Researcher: How does a nanobody grip a helix that mixes greasy leucines with charged side chains, next to an exposed strand? That is the problem posed by this site on an anti-sigma-factor antagonist from Intrasporangium.

The target sequence is MEDVNESGLVHVTLDERSLPHDLLLLRASTAECLTRGRGSVVVDISSLRRLSSETIAALLWTRRKCSGLGIGFTIVGARAAAAQSLSRCGMAEQLTVGGG

The starting nanobody, numbered sequentially rather than by an antibody scheme, is EVQLLESGGGLVQAGDSLRLSCAASGRTFGTVAMGWFRQAPGKEREFVAAIPLSDGFAYYADSVKGRFTISRDNAKNTVYLQMNSLKPEDTAIYYCAAVRLYRLSSGVISAKYTYWGQGTQVTVSS

Backbone model:
Amino acid sequence: MEDVNESGLVHVTLDERSLPHDLLLLRASTAECLTRGRGSVVVDISSLRRLSSETIAALLWTRRKCSGLGIGFTIVGARAAAAQSLSRCGMAEQLTVGGG
Amino acid sequence: EVQLLESGGGLVQAGDSLRLSCAASGRTFGTVAMGWFRQAPGKEREFVAAIPLSDGFAYYADSVKGRFTISRDNAKNTVYLQMNSLKPEDTAIYYCAAVRLYRLSSGVISAKYTYWGQGTQVTVSS
């Protein structure tokens, strides 16, 4: 039933109050996209004031894996400090224009 | 359906170690991660640790980092939680949970802890 040819959009929200569990969900969801070889991943960080090193590492891992298989990866809702951190580590291209 | 059976709980003293096990059986296809939550009396259930089944990169709540280690044995469909340096505040019912991906009516794919064990009591006395 869920085995369609079209790619799916994986959406994960990261929340400061549940961050480790959200990062687990991001990693597991991304791994499933990688196994299927198709899809896209959207990560909503609008609830995060700053990014921990663990969060940045998780986002870098996600970009690296998605890029290798042509899977789309977009980060939405970055606040100013988070956007700066992401730009410094080379993820500006994954951010949505205008901050979402 | 997936059945989760926890074991290994008990009464121990502060500073002791304990190892919990969770064996998954039934239709385990499509499970992408397994992990542990706990609930102390009068508190909300909280995340403890989880591990994706695709790789061994585990995630931990800050309160247990450095003391607890989650691991898995894919051949046995089992995850383990090694709990070292136990404290009275670790006293709780520990629940095993399994994660599956779901397709929402909107077409978006989301992850959800779908299956839960019945829980195993861990009590740490001072």

Modeller: The structures and outcomes here are all computed predictions, untested by experiment. At the start, the binder's CDR2 lies against the target helix around Leu24 and Arg27. CDR3 covers target Leu25, and its Ile109 forms backbone hydrogen bonds with the target strand at Leu9 and His11. Each variant is built on the best design so far, the working design, and compared with it.

Researcher: What's the predicted effect of Phe57His+Leu104Thr on binding?

Modeller: Positive. In CDR2, His57 rests against target Arg27 just as Phe57 does, while CDR3 position 104 has no lasting target contact with either side chain. Both substitutions add polarity, but the contacts don't explain the gain or assign it to either one. This becomes the working design.

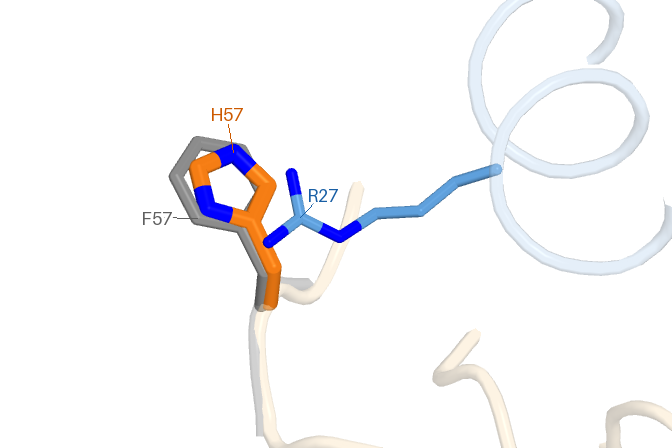
Phe57His beside target Arg27, with the old side chain gray, the new one orange and target residues blue. Here and below, any dashes link polar atoms that lie close in one sampled model; the text counts only contacts that most of the models share.

Researcher: Is Asp55Gly+Tyr102Arg expected to increase affinity?

Modeller: No; a large decrease is expected, and the binder has no reliable placement. Asp55 in CDR2 forms a salt bridge with target Arg27, which glycine cannot do, while Tyr102 in CDR3 only grazes target Val4. Losing the charge pair is a plausible cause, though the substitutions aren't separated.

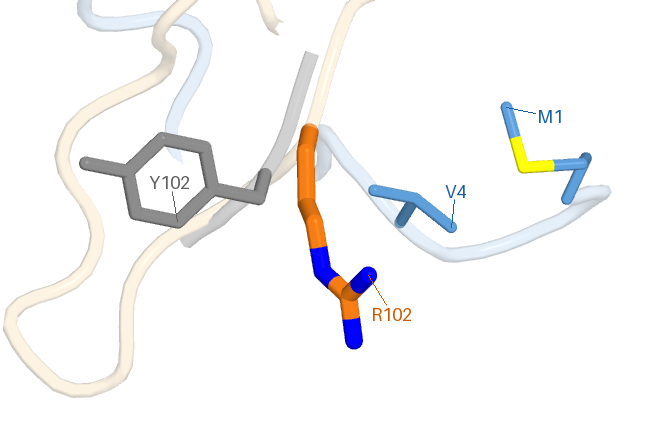
Tyr102Arg with target Met1 and Val4.

Researcher: What does Tyr113Thr do to the modelled strength of the complex?

Modeller: It strengthens it. Tyr113 in CDR3 leans on target His21 and Leu25, whereas the smaller threonine hydrogen-bonds to that histidine. A short polar partner seems to suit His21 better than a bulky ring. Thr113 joins the working design.

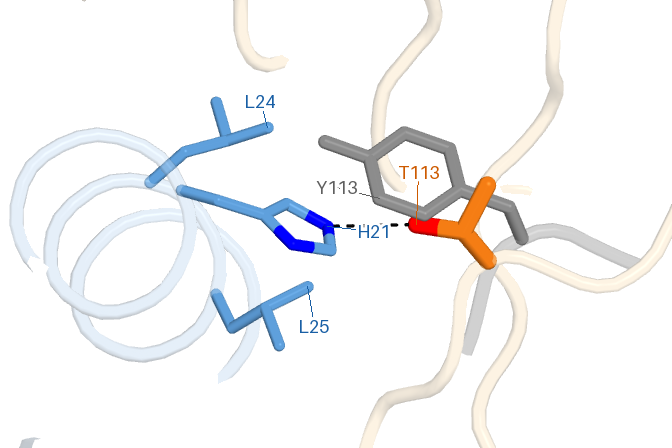
Tyr113Thr with target His21, Leu24 and Leu25.

Researcher: How is Tyr59Phe predicted to affect binding?

Modeller: Very negatively. Tyr59 in CDR2 lies across target Leu23, Leu24 and Arg27, and with phenylalanine no dependable complex emerges. Only the hydroxyl is removed, so it presumably matters, although those contacts don't show why.

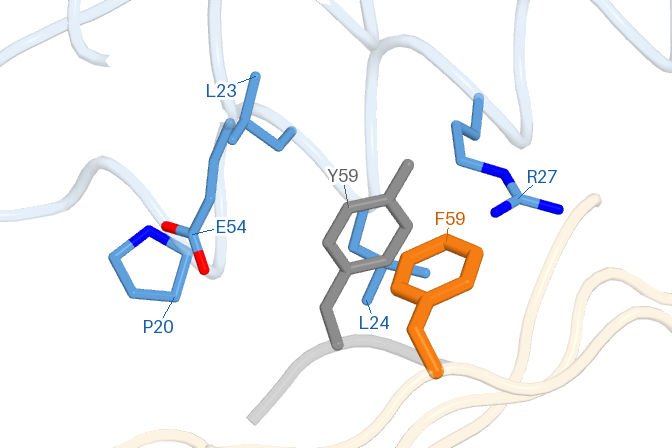
Tyr59Phe with target Pro20, Leu23, Leu24, Arg27 and Glu54.

Researcher: Should we expect higher affinity from Val108Asp?

Modeller: No; a steep drop is expected. Val108 in CDR3 sits against target His11, beside the paired backbones. With aspartate, the binder's position becomes uncertain. Trading that nonpolar contact for a charge, which is costly to strip of water, may unsettle this arrangement.

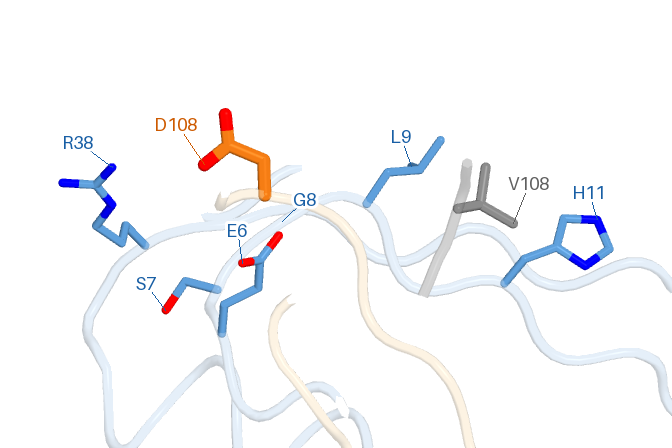
Val108Asp laid onto the earlier design's pose, near target Gly8, Leu9 and His11.

Researcher: What does Pro52Arg+Tyr59Leu do to the complex's predicted strength?

Modeller: It weakens it greatly, leaving no trustworthy pose. Pro52 in CDR2 touches target Leu24 and Arg27, so an arginine there could crowd the helix and face a like charge. Leucine at 59 also gives up tyrosine's ring and hydroxyl. Either could be responsible.

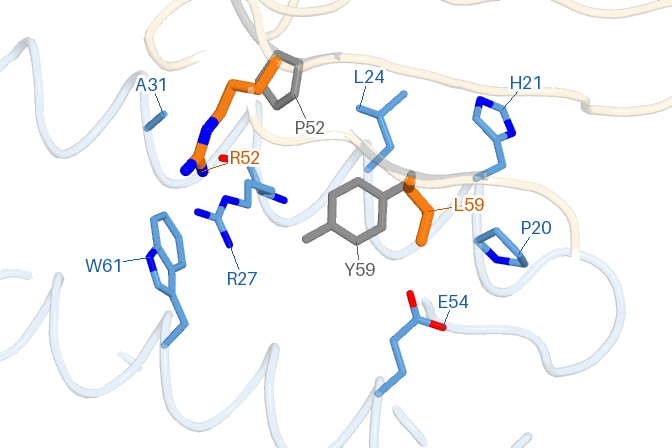
Pro52Arg+Tyr59Leu laid onto the earlier design's pose, near target Leu24, Arg27 and Glu54.

Researcher: What's the computed effect of Val32Arg on binding?

Modeller: Strongly negative. Val32 in CDR1 meets the target's small Ala28, and the arginine variant finds no convincing fit. Target Glu32 is nearby as a possible charge partner, but the long side chain may simply lack room.

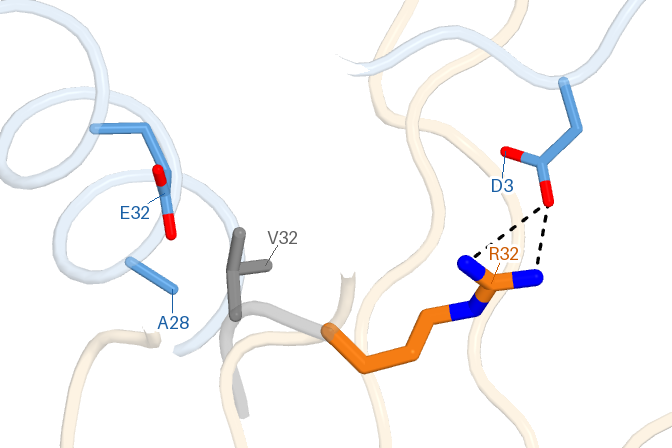
Val32Arg with target Asp3, Ala28 and Glu32.

Researcher: Is Pro52Val expected to raise affinity?

Modeller: Yes, an increase is expected. The binder's contact moves from target Leu24 and Arg27 to Arg27 and Ala28. Valine remains compact and nonpolar, and its branched shape may fit this part of the helix better. The working design takes on Val52.

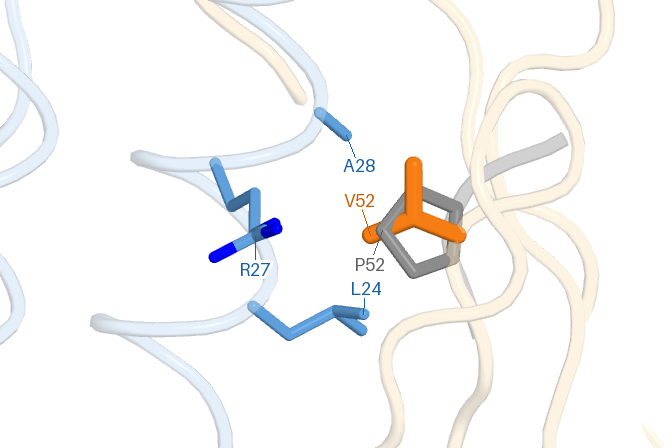
Pro52Val with target Leu24, Arg27 and Ala28.

Researcher: What does Arg103Tyr+Ala111Val do to the modelled complex?

Modeller: It weakens it sharply. In CDR3, Arg103 only brushes target Val4 and Glu6, while Tyr103 hydrogen-bonds to target Glu32 and touches Arg36. Position 111 leaves target Leu25 for Asp3 as the binder shifts. Despite some new contacts, binder Leu101, Val108 and Ile109 lose touch with target Ser29, His11 and Gly8, respectively, which may outweigh the gains.

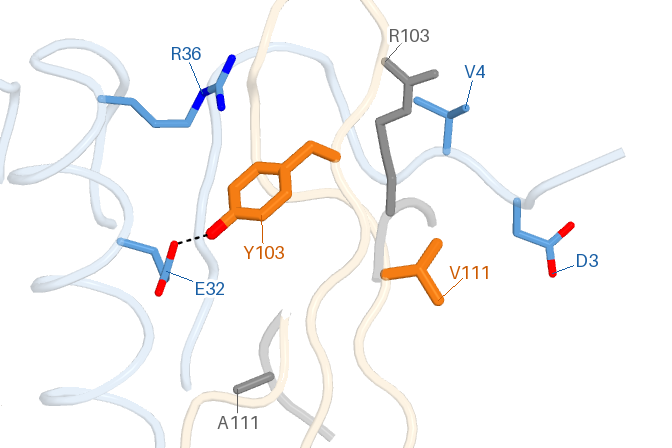
Arg103Tyr+Ala111Val with target Asp3, Val4, Glu32 and Arg36, the old binder laid onto the new pose.

Researcher: And the predicted effect of Ala111Val alone?

Modeller: Strongly negative. Valine touches target Leu25 as alanine does, but binder Val108 loses target His11. The extra bulk probably nudges CDR3 out of its fit against the strand.

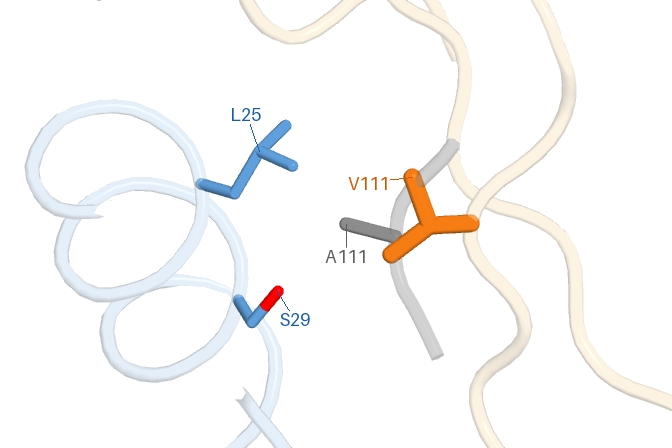
Ala111Val with target Leu25 and Ser29.

Researcher: Is Thr31Ile expected to improve affinity?

Modeller: No; no real change is expected. Neither side chain at this CDR1 position keeps contact with the target, so the added nonpolar surface apparently has nothing to cover. Thr31 stays.

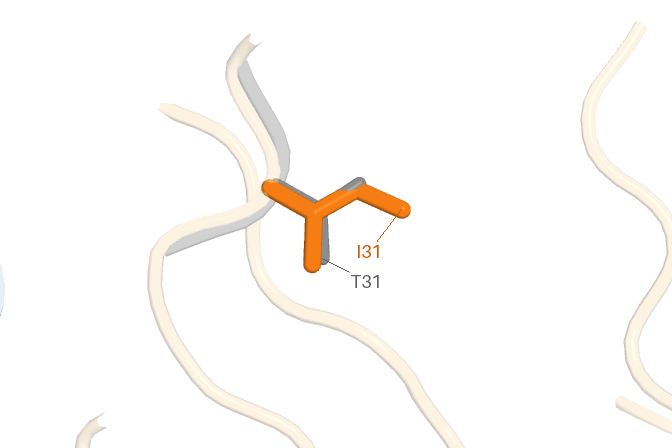
Thr31Ile, with no target residue close enough to be drawn.

Researcher: What does Val108Asp+Ala111Val do to the computed strength of the complex?

Modeller: It weakens it. The binder shifts, and Asp108 exchanges the target His11 contact for Ser7 and hydrogen bonds to the backbone of target Gly8 and Leu9. Binder Arg103 gains a salt bridge with target Glu32. But Val111 leaves target Leu25, and the hydrogen bonds from Ile109 to target His11 and from Thr113 to target His21 disappear. The new polar contacts seem not to repay those losses.

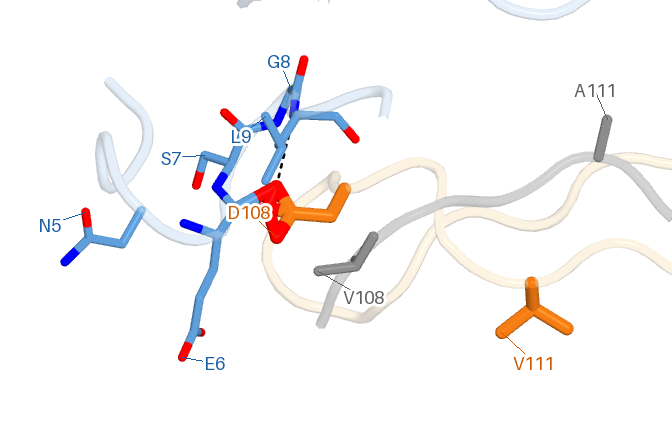
Val108Asp+Ala111Val with target Ser7, Gly8 and Leu9, the old binder laid onto the new pose.

Researcher: What's the predicted effect of Arg103Tyr+Val108Asp?

Modeller: Neutral. In a shifted pose, Tyr103 hydrogen-bonds to target Glu32, and Asp108 leaves target His11 to bond with the Leu9 backbone. Binder Val52 loses target Ala28, Leu101 loses target Ser29, and Ile109 loses its backbone bond to target His11. Gains and losses appear to balance, so aspartate can be tolerated at 108 in the right company. The working design is unchanged.

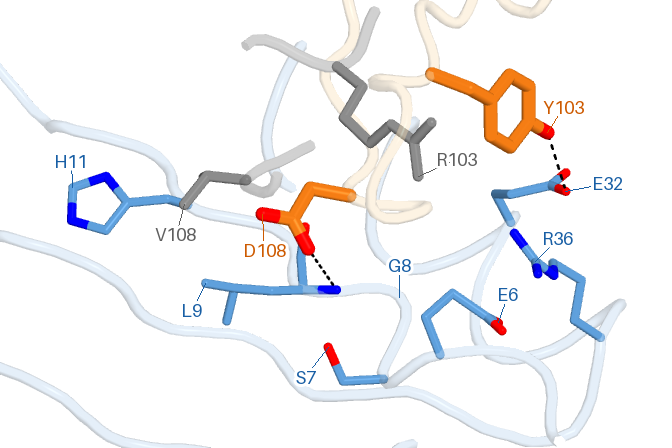
Arg103Tyr+Val108Asp with target Leu9, His11, Glu32 and Arg36.

Researcher: Is reverting with His57Phe expected to increase affinity?

Modeller: No; little change is expected. Either flat ring lies against target Arg27. That cautions against crediting histidine for the gain from Phe57His+Leu104Thr, though the surrounding design has since changed. His57 stays.

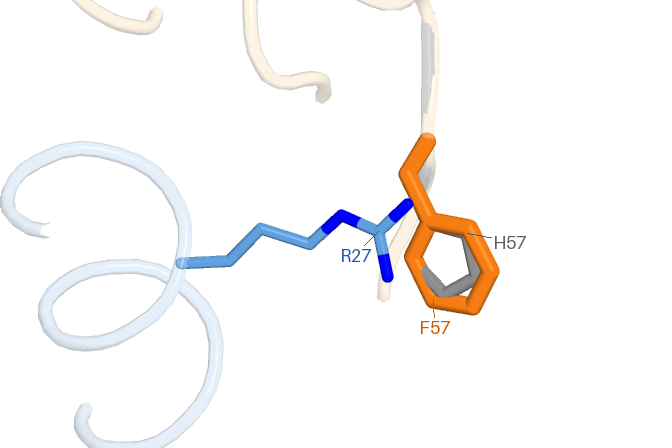
His57Phe with target Arg27.

Researcher: What does Met34Leu+Ala111Val do to the predicted complex?

Modeller: It weakens it. Position 34 in CDR1 has no steady target contact either way. Val111 keeps target Leu25 and binder Val32 gains target Glu32, but Val108 again parts from target His11. That echoes Ala111Val alone, making valine the likelier cause.

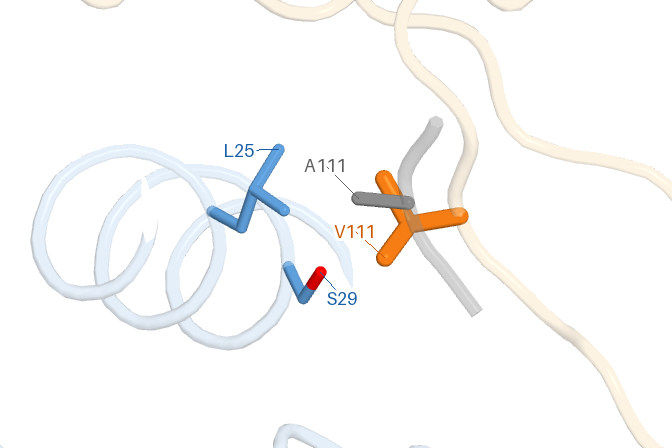
Ala111Val with target Leu25 and Ser29.

Researcher: What's the modelled effect of Arg100Lys on binding?

Modeller: Neutral. This CDR3 substitution keeps the positive charge, and neither side chain engages the target persistently, so there seems little to gain or lose. Arg100 stays.

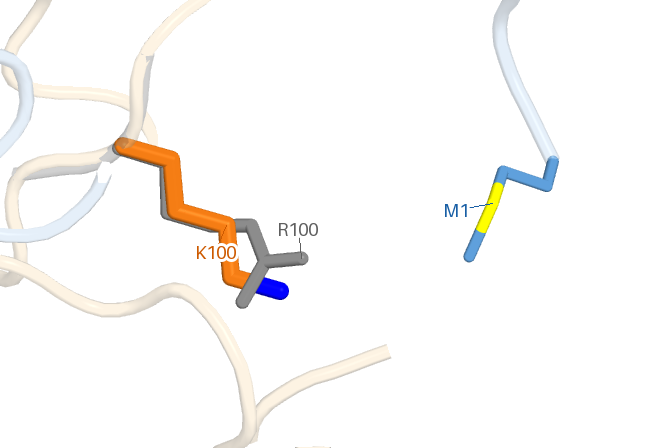
Arg100Lys with target Met1.

Researcher: Is Ala58Thr+Ala111Val expected to increase affinity?

Modeller: No; a decrease is expected. Position 58 in CDR2 stays clear of the target before and after. Val111 touches target Ser29 as well as Leu25, but the binder shifts, and both Val108's contact and Ile109's backbone bond with target His11 are lost. Again, bulk at 111 appears to cost contact along the strand.

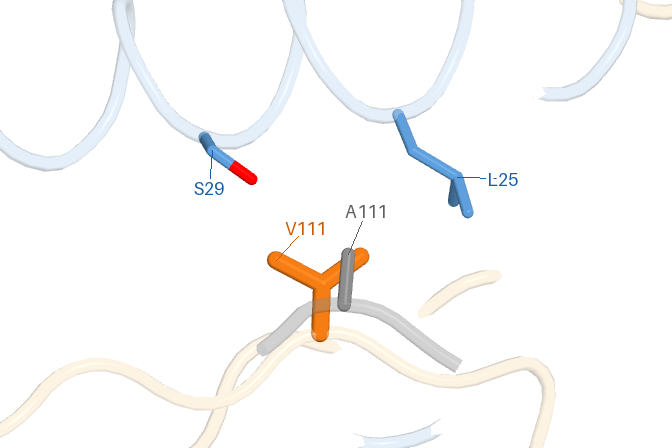
Ala111Val with target Leu25 and Ser29.

Researcher: What does Leu101Thr do to the predicted strength of the complex?

Modeller: It weakens it greatly. Leu101 in CDR3 spans target Ser29 and Glu32, whereas the shorter threonine reaches only Glu32. Binder Val108 also loses target His11, suggesting that leucine's reach helps hold the whole loop in place.

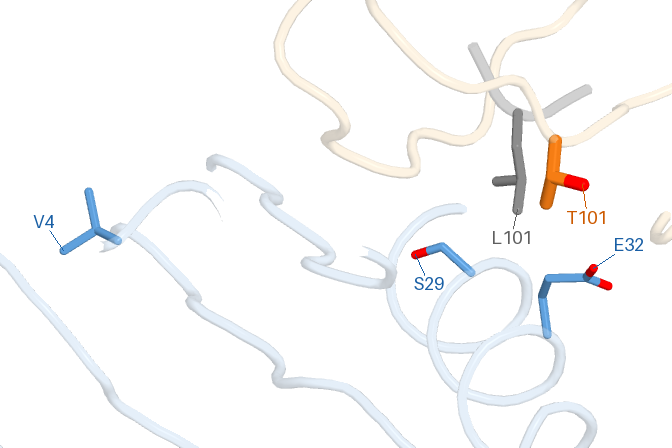
Leu101Thr with target Val4, Ser29 and Glu32.

Researcher: Which design comes out best overall?

Modeller: The one carrying Pro52Val+Phe57His+Leu104Thr+Tyr113Thr. It is predicted to bind far better than the start, with a confidently modelled interface.

Its sequence is EVQLLESGGGLVQAGDSLRLSCAASGRTFGTVAMGWFRQAPGKEREFVAAIVLSDGHAYYADSVKGRFTISRDNAKNTVYLQMNSLKPEDTAIYYCAAVRLYRTSSGVISAKTTYWGQGTQVTVSS

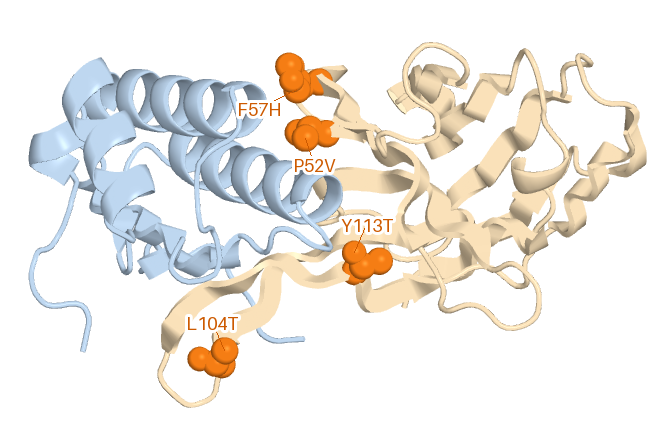
The whole final complex, target pale blue and binder pale orange, with side chains that differ from the start as orange spheres.

Researcher: So what does this target want from a binder?

Modeller: The predictions favor compact nonpolar side chains along the target helix: binder Ala33 and Ala50 against Leu24, Val32 and Val52 against Ala28, and Val99 and Ala111 against Leu25. Around target Arg27, they favor the binder's Asp55 salt bridge, either ring at 57, and Tyr59 with its hydroxyl. Target His21 suits the small hydrogen-bonding Thr113, alongside framework Phe37 and Phe47, while binder Lys65 pairs with target Glu54.

In CDR3, they favor Leu101 reaching target Ser29, Val108 against target His11, and the backbone pairing of Ile109 with the target strand. They disfavor arginine at 32, valine at 111, threonine at 101, phenylalanine at 59, and aspartate at 108 on its own. Above all, avoid buying new contacts at the expense of CDR3's hold on the strand.